Substitutions at the interface of a minibinder with a Pseudomonas DUF4160 protein

The target is a DUF4160 domain-containing protein from Pseudomonas, represented by the sequence: MATLHTEQNWKIKIYPDDHAPPHFHVQTPDGESLIQIEGLVVLGTGAEKKALKAALLWAKAHIADLKRVWDEQNRRD

The starting design is a minibinder of 69 residues: MDAEEFYELVFDAAKILGDPDYAERQVEAYEENMEWLRRYFGERDARDAERRLALLRRFADDFRRRLAG

Here is the predicted structure of the unmutated complex.
């Protein structure tokens, strides 16, 4: 698991997941949401809307990092 | 998050991302990943995703009008 960004009320995390489309998690105290990296599409919602919108704005600026970290977390040696 | 709140999130995200086709991408992603969503989140969250998909499909023309205006 890797944490890519941390704000007071939300975090961006990537976990290894062999059977899922490349995605990241927006973690908040109230819940966790999943966003597909391709197209930044919201797959699951547990995080509040304000946090999700902030995370999407951040993710738009950091797509290359998201793709790189996903590949690192799912690398097979 | 209820379906109306989710619809507004998709609209806001389309504006944030500058993607006038974002609602269509959302629909496609749900369609492609529905089986995985059922396994990962369980049946309750899968039913929520199906309701969101239905809402996005039903109001697709409204969504485009709001983005174009």
């Amino acid at each position: 698991m890797a944490t890519l960004h941390t704000e007071q009320n939300w975090k961006i995390k990537i976990y290894p997941d062999d059977h899922a489309p490349p995605h990241f998690h927006v973690q908040t105290p109230d819940g966790e949401s999943l966003i597909q990296i391709e197209g930044l599409v919201v797959l699951g919602t547990g995080a509040e809307k304000k946090a999700l919108k902030a995370a999407l704005l951040w993710a738009k600026a950091h797509i290359a990092d998201l793709k790189r970290v996903w590949d690192e977390q799912n690398r097979r040696d | 998050m209820d379906a109306e709140e989710f619809y507004e999130l998709v609209f806001d995200a389309a504006k944030i991302l500058g993607d006038p086709d974002y609602a269509e991408r959302q629909v496609e992603a749900y369609e492609e990943n529905m089986e995985w969503l059922r396994r990962y989140f369980g049946e309750r969250d899968a039913r929520d995703a199906e309701r969101r998909l239905a809402l996005l499909r039903r109001f697709a023309d409204d969504f485009r009008r709001r983005l174009a205006g």

All structures and changes in binding described here come from prediction, not experiment.

The I16E/L17E/Y22L variant is predicted to bind far less tightly than the starting design. Originally, binder I16 and L17 rest against target L40, K53, L57 and K60, while binder Y22 hydrogen-bonds to the backbone of target L40. The variant cannot be placed reliably on the target, possibly because glutamates suit this partly nonpolar surface poorly and leucine lacks the tyrosine hydroxyl.

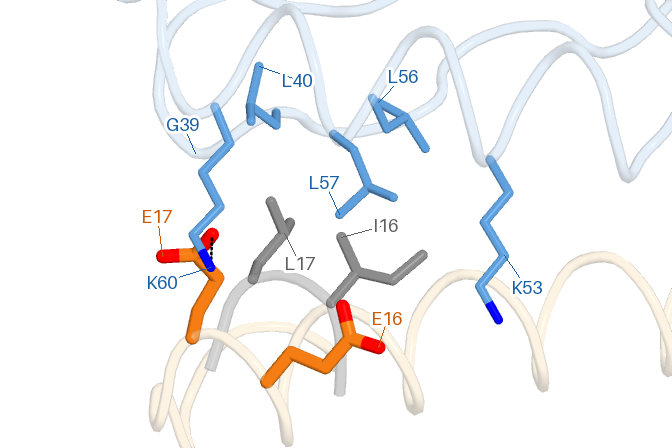
L17E and I16E near target L40, K53, L57 and K60, with old side chains gray, new ones orange and target residues blue. Throughout, dashed lines are the polar contacts of just the one model drawn; the discussion ignores those that don't recur across predictions.

The L9F/L17F/R25M variant's predicted affinity decreases sharply. Binder F9 reaches target V42 and L56 in addition to K49, L52 and K53, binder F17 stays against target L40 and K60, and binder M25 meets target G39. However, binder D12 loses its salt bridge to target K53. The larger side chains may disturb the seating of the first helix, although no single substitution can be blamed.

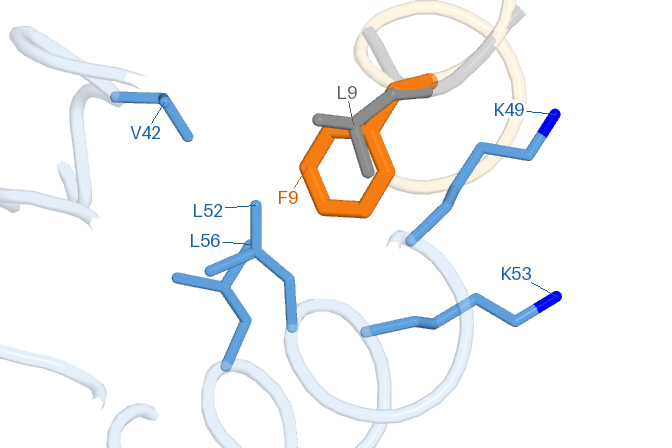
L9F among target V42, K49, L52, K53 and L56.

Following L9F, Y30L and W36L, computed binding is essentially unaltered, and the starting design is retained. Binder F9 again broadens its contacts, but position 30 now only grazes target L43, and position 36 gives up target P21, H23 and L43. A gain on the first helix may offset losses on the second.

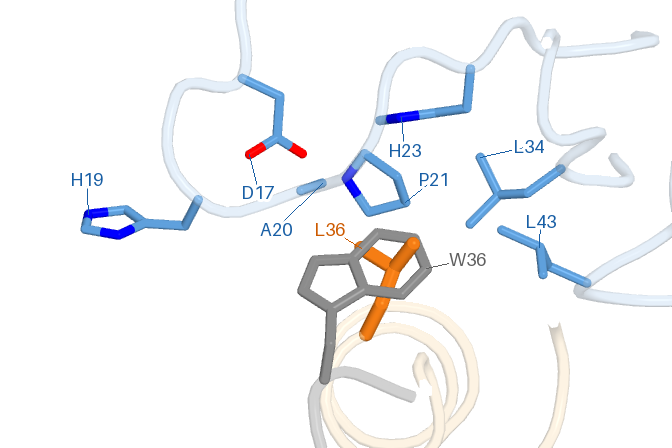
W36L beside target A20, P21, H23, L34 and L43.

The A13L/Q26M/L37G variant is expected to bind about as tightly as the starting design and is not kept. Binder L13 gains contact with target K53 and L56. Methionine at position 26 preserves packing against target V41 and V42 but loses glutamine's hydrogen bond to the V42 backbone, while glycine at position 37 leaves target L43. Neither lost interaction appears indispensable in this combination.

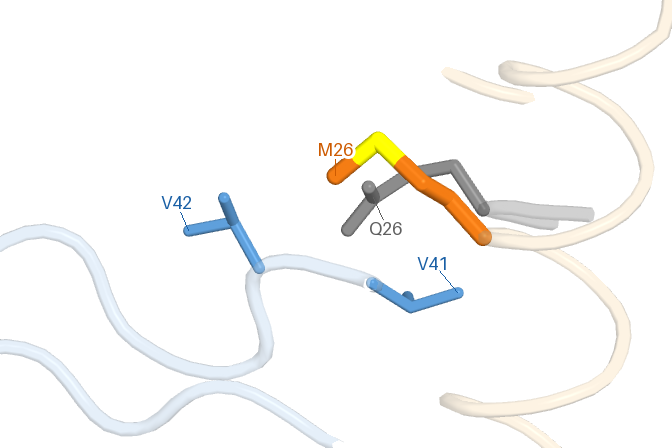
Q26M beside target V41 and V42.

The L9F/D12E/Y40R variant's predicted affinity increases, making it the best design so far, and all three substitutions are carried forward. Binder F9 spans target V42 on a strand and K49, L52, K53 and L56 on a helix. Binder E12 maintains the salt bridge to target K53, whereas binder R40 only brushes target D17 and L34, losing the tyrosine's packing on the latter. Fuller nonpolar packing alongside an intact charge pair is a plausible explanation, though the contributions are not separated.

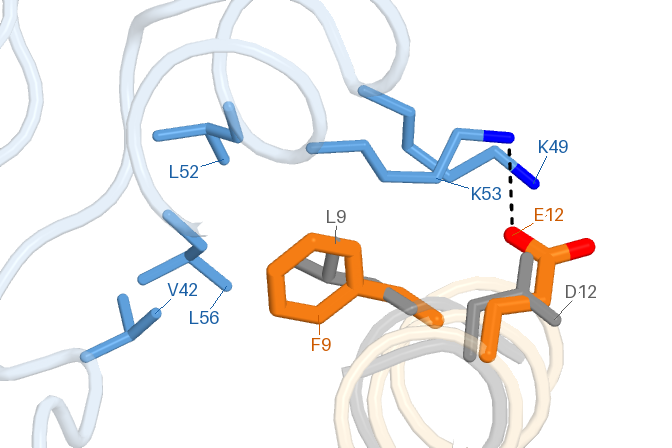
L9F and D12E with target V42, K49, L52, K53 and L56.

Following F9D, R25N and W36N, modelled binding is greatly reduced relative to the best design so far, and no dependable complex emerges. Binder R25 had little contact to lose, but binder W36 lay against target L43. Aspartate at position 9 would put a charge among target V42, L52 and L56, where shedding its water is probably costly.

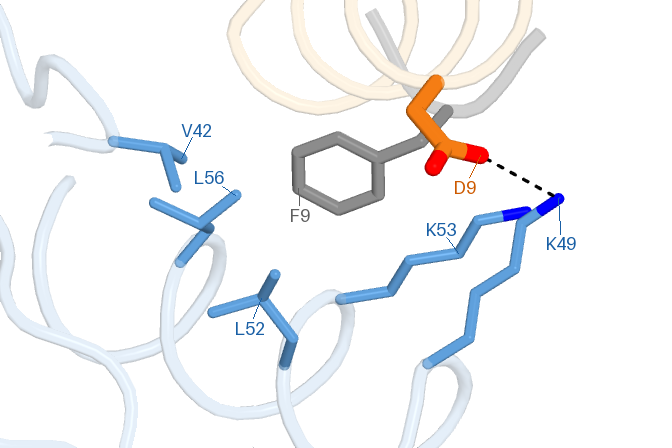
F9D with target V42, K49, L52, K53 and L56.

The E12Y/A13F/Y22F variant is predicted to bind far less tightly than the best design so far. Binder Y12 still touches target K53 but cannot form the salt bridge, and binder F13 adds bulk against target L56. Lacking a hydroxyl, binder F22 loses the hydrogen bond to the target L40 backbone and most of its packing. Added aromatic surface seems a poor exchange for these polar interactions.

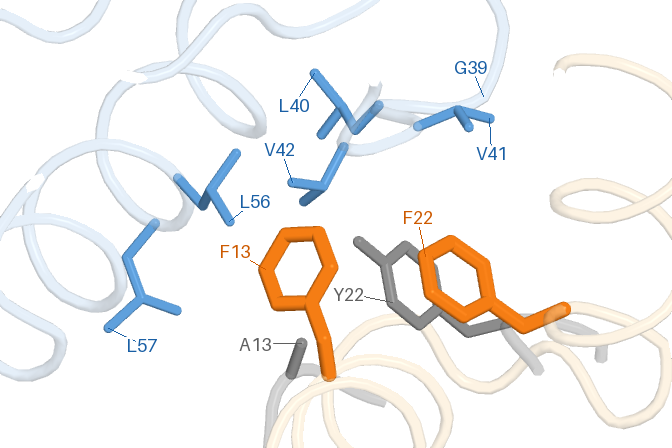
Y22F and A13F near target G39, L40, V41 and L56.

The F11Y/W36F/L37I variant's computed affinity increases greatly, and it becomes the best design so far, with all three substitutions retained. Binder position 11 has no persistent target contact before or after. Position 36 exchanges target L43 for A20, position 37 loosens against target L43, and binder Q26 gains packing on target V42. These modest changes do not explain so large an improvement.

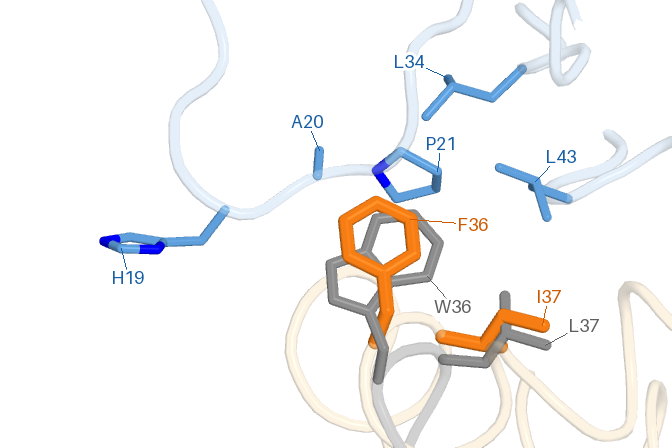
W36F and L37I near target A20, P21, L34 and L43.

Following F9I, Y22E and R52K, predicted binding is greatly reduced, and the binder's placement becomes uncertain. The substitutions remove the ring between target V42 and L56, the tyrosine bonded to target L40, and the arginine that hydrogen-bonds to target T45. Isoleucine stays nonpolar and lysine stays positive, but either may still contribute through its altered shape.

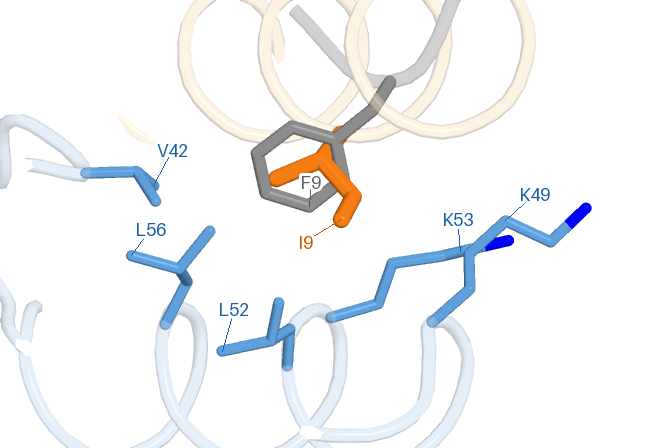
F9I among target V42, K49, L52, K53 and L56.

The L17F/Y22E/R52L variant is expected to bind far less tightly than the best design so far, with no reliable bound arrangement. Binder L17 had fitted against target L40, L56 and K60, where a ring may sit less well. Glutamate at position 22 cannot ordinarily donate a hydrogen bond as tyrosine does, and leucine at position 52 offers no polar group to target T45.

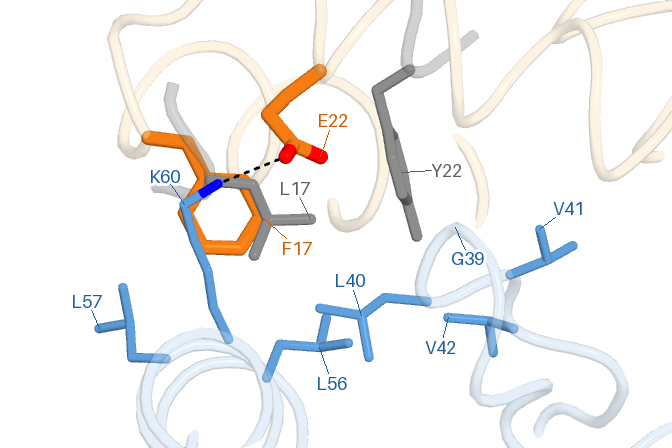
L17F and Y22E near target L40, V41, L56 and K60.

The I16E/L17D/R25Y variant's modelled affinity decreases steeply, and the binder shifts on the target. Binder D17 forms a salt bridge with target K60, and binder Y25 hydrogen-bonds to target E38. However, positions 16 and 17 surrender their packing on target L40, K53, L56 and L57, and binder F9 leaves target V42, L52 and K53. The new polar contacts apparently cannot replace that nonpolar fit.

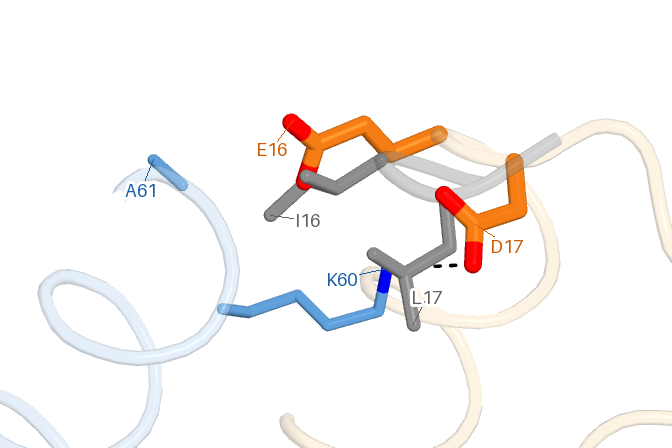
L17D and I16E near target K60 and A61, with the old binder superimposed on the new pose.

Following Y22E, F36W and R40Y, computed binding is strongly reduced, leaving no trustworthy model of the complex. Binder F36 had contacted target A20, and binder R40 forms a salt bridge with target D17 in the best design so far. Both revert to residues compatible with the starting complex, so suspicion falls mainly on Y22E, although the reversions may also matter.

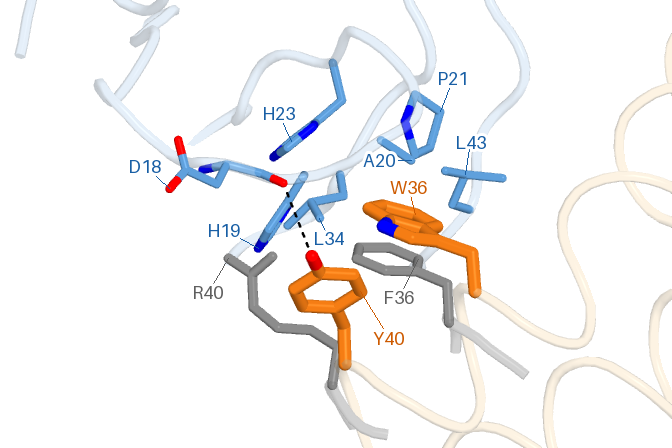
F36W and R40Y near target H19, A20, P21, H23 and L34.

The F6Q/Y22M/A29N variant is predicted to bind much less tightly than the best design so far, and its position on the target is unresolved. Binder F6 had covered target V42 and T45, while binder Y22 and A29 both met target V41. Introducing polar amides beside these valines while removing the tyrosine probably weakens the hold on this strand.

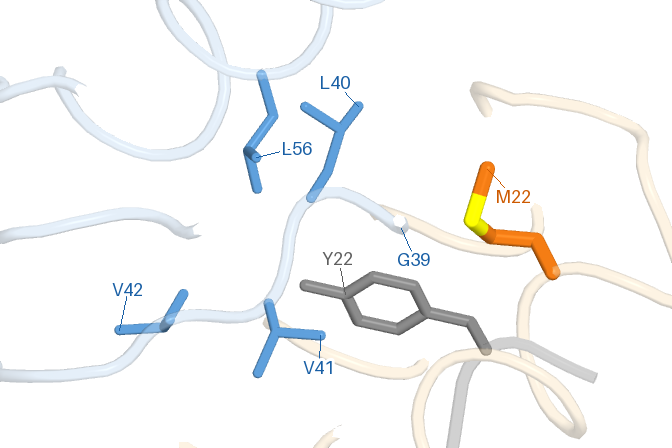
Y22M beside target G39, L40, V41 and V42.

The G18E/Y30V/F41L variant's predicted affinity decreases. Binder E18, in a loop, gains a salt bridge to target K60, and position 30 remains marginal. The smaller binder L41 keeps target L34 but no longer reaches G44, and binder F6 loses target V42. The lost packing may outweigh the added charge pairing, or the loop may prefer glycine's flexibility.

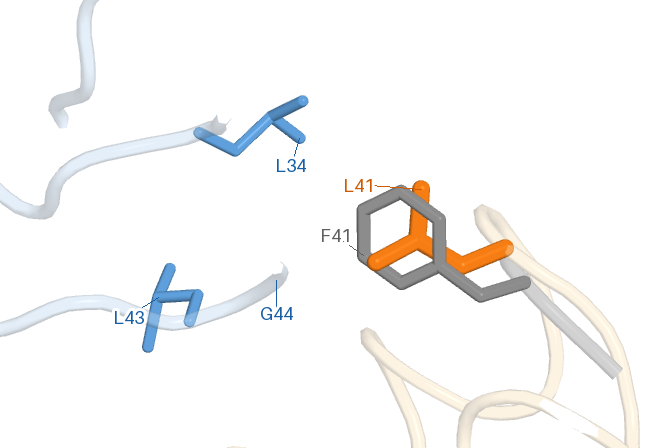
F41L beside target L34, L43 and G44.

Following Y30F, R39K and R40D, modelled binding is greatly reduced. Binder position 30 makes only glancing contact either way. Lysine at position 39 fails to reproduce arginine's hydrogen bond to the target H19 backbone, and aspartate at position 40 loses the salt bridge to target D17, which it may repel. Release of this target loop is a likely cause.

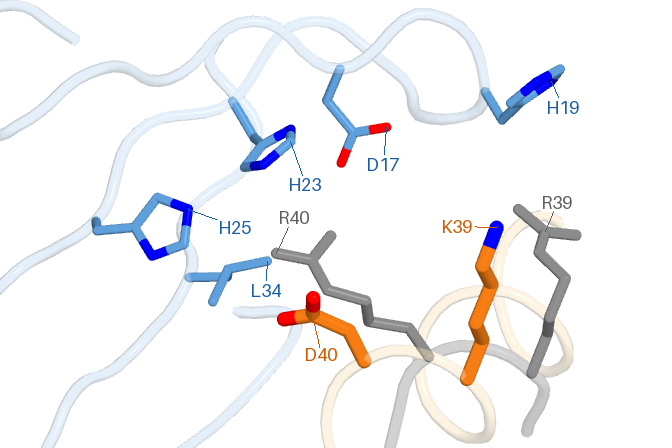
R40D and R39K near target D17, H19, H23, H25 and L34.

The L17F/R39E/R52L variant is expected to bind far less tightly than the best design so far. Binder F17 retains leucine's contacts with target L40, L56 and K60, but binder E39 and L52 lose the hydrogen bonds to target H19 and T45, respectively. The missing arginines offer the most visible explanation, yet every variant containing L17F fares badly, so the ring may share responsibility.

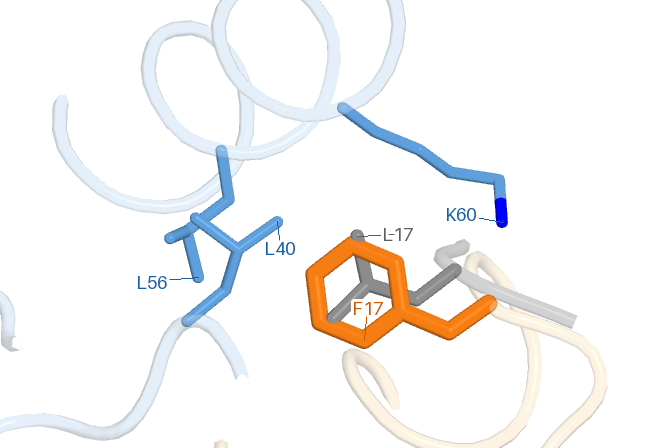
L17F against target L40, L56 and K60.

The best design overall combines L9F, D12E and Y40R with F11Y, W36F and L37I. It is predicted to bind far more tightly than the starting design, through a confidently modelled interface.

Its sequence is: MDAEEFYEFVYEAAKILGDPDYAERQVEAYEENMEFIRRRFGERDARDAERRLALLRRFADDFRRRLAG

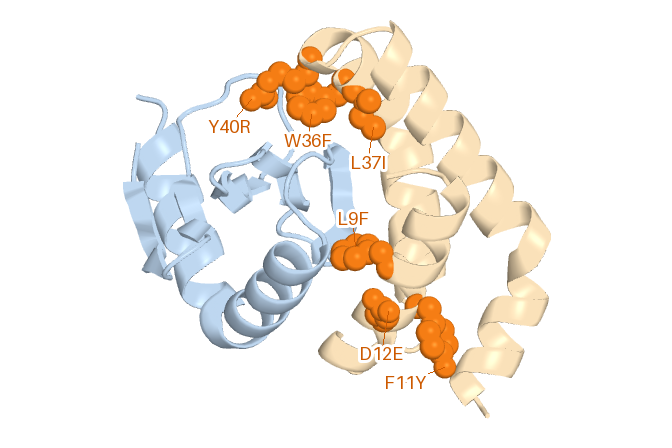
The whole final complex, with the target pale blue, the binder pale orange and side chains that differ from the start as orange spheres.

The predictions favor a binder that covers the nonpolar surface between the target's L40 to V42 strand and its K49 to K60 helix. On the binder, this means phenylalanines at 6 and 9, aliphatic side chains at 16 and 17, and an acidic residue at 12 facing target K53. Tyrosine at 22 supplies both packing and a hydrogen bond to the target backbone, and every variant replacing it fares far worse. Further along, the favored design has phenylalanines at 36 and 41 against target A20 and L34, and arginines at 39, 40 and 52 engaging target H19, D17 and T45, respectively. Binder positions 26, 30 and 37 appear more tolerant.

Because the substitutions occur in groups, these preferences remain inferences. The predictions argue against acidic residues at binder positions 9, 16, 17 and 22, a ring at 17, removal of the arginines at 39, 40 and 52, and new salt bridges to target K60 that come at the expense of nonpolar packing.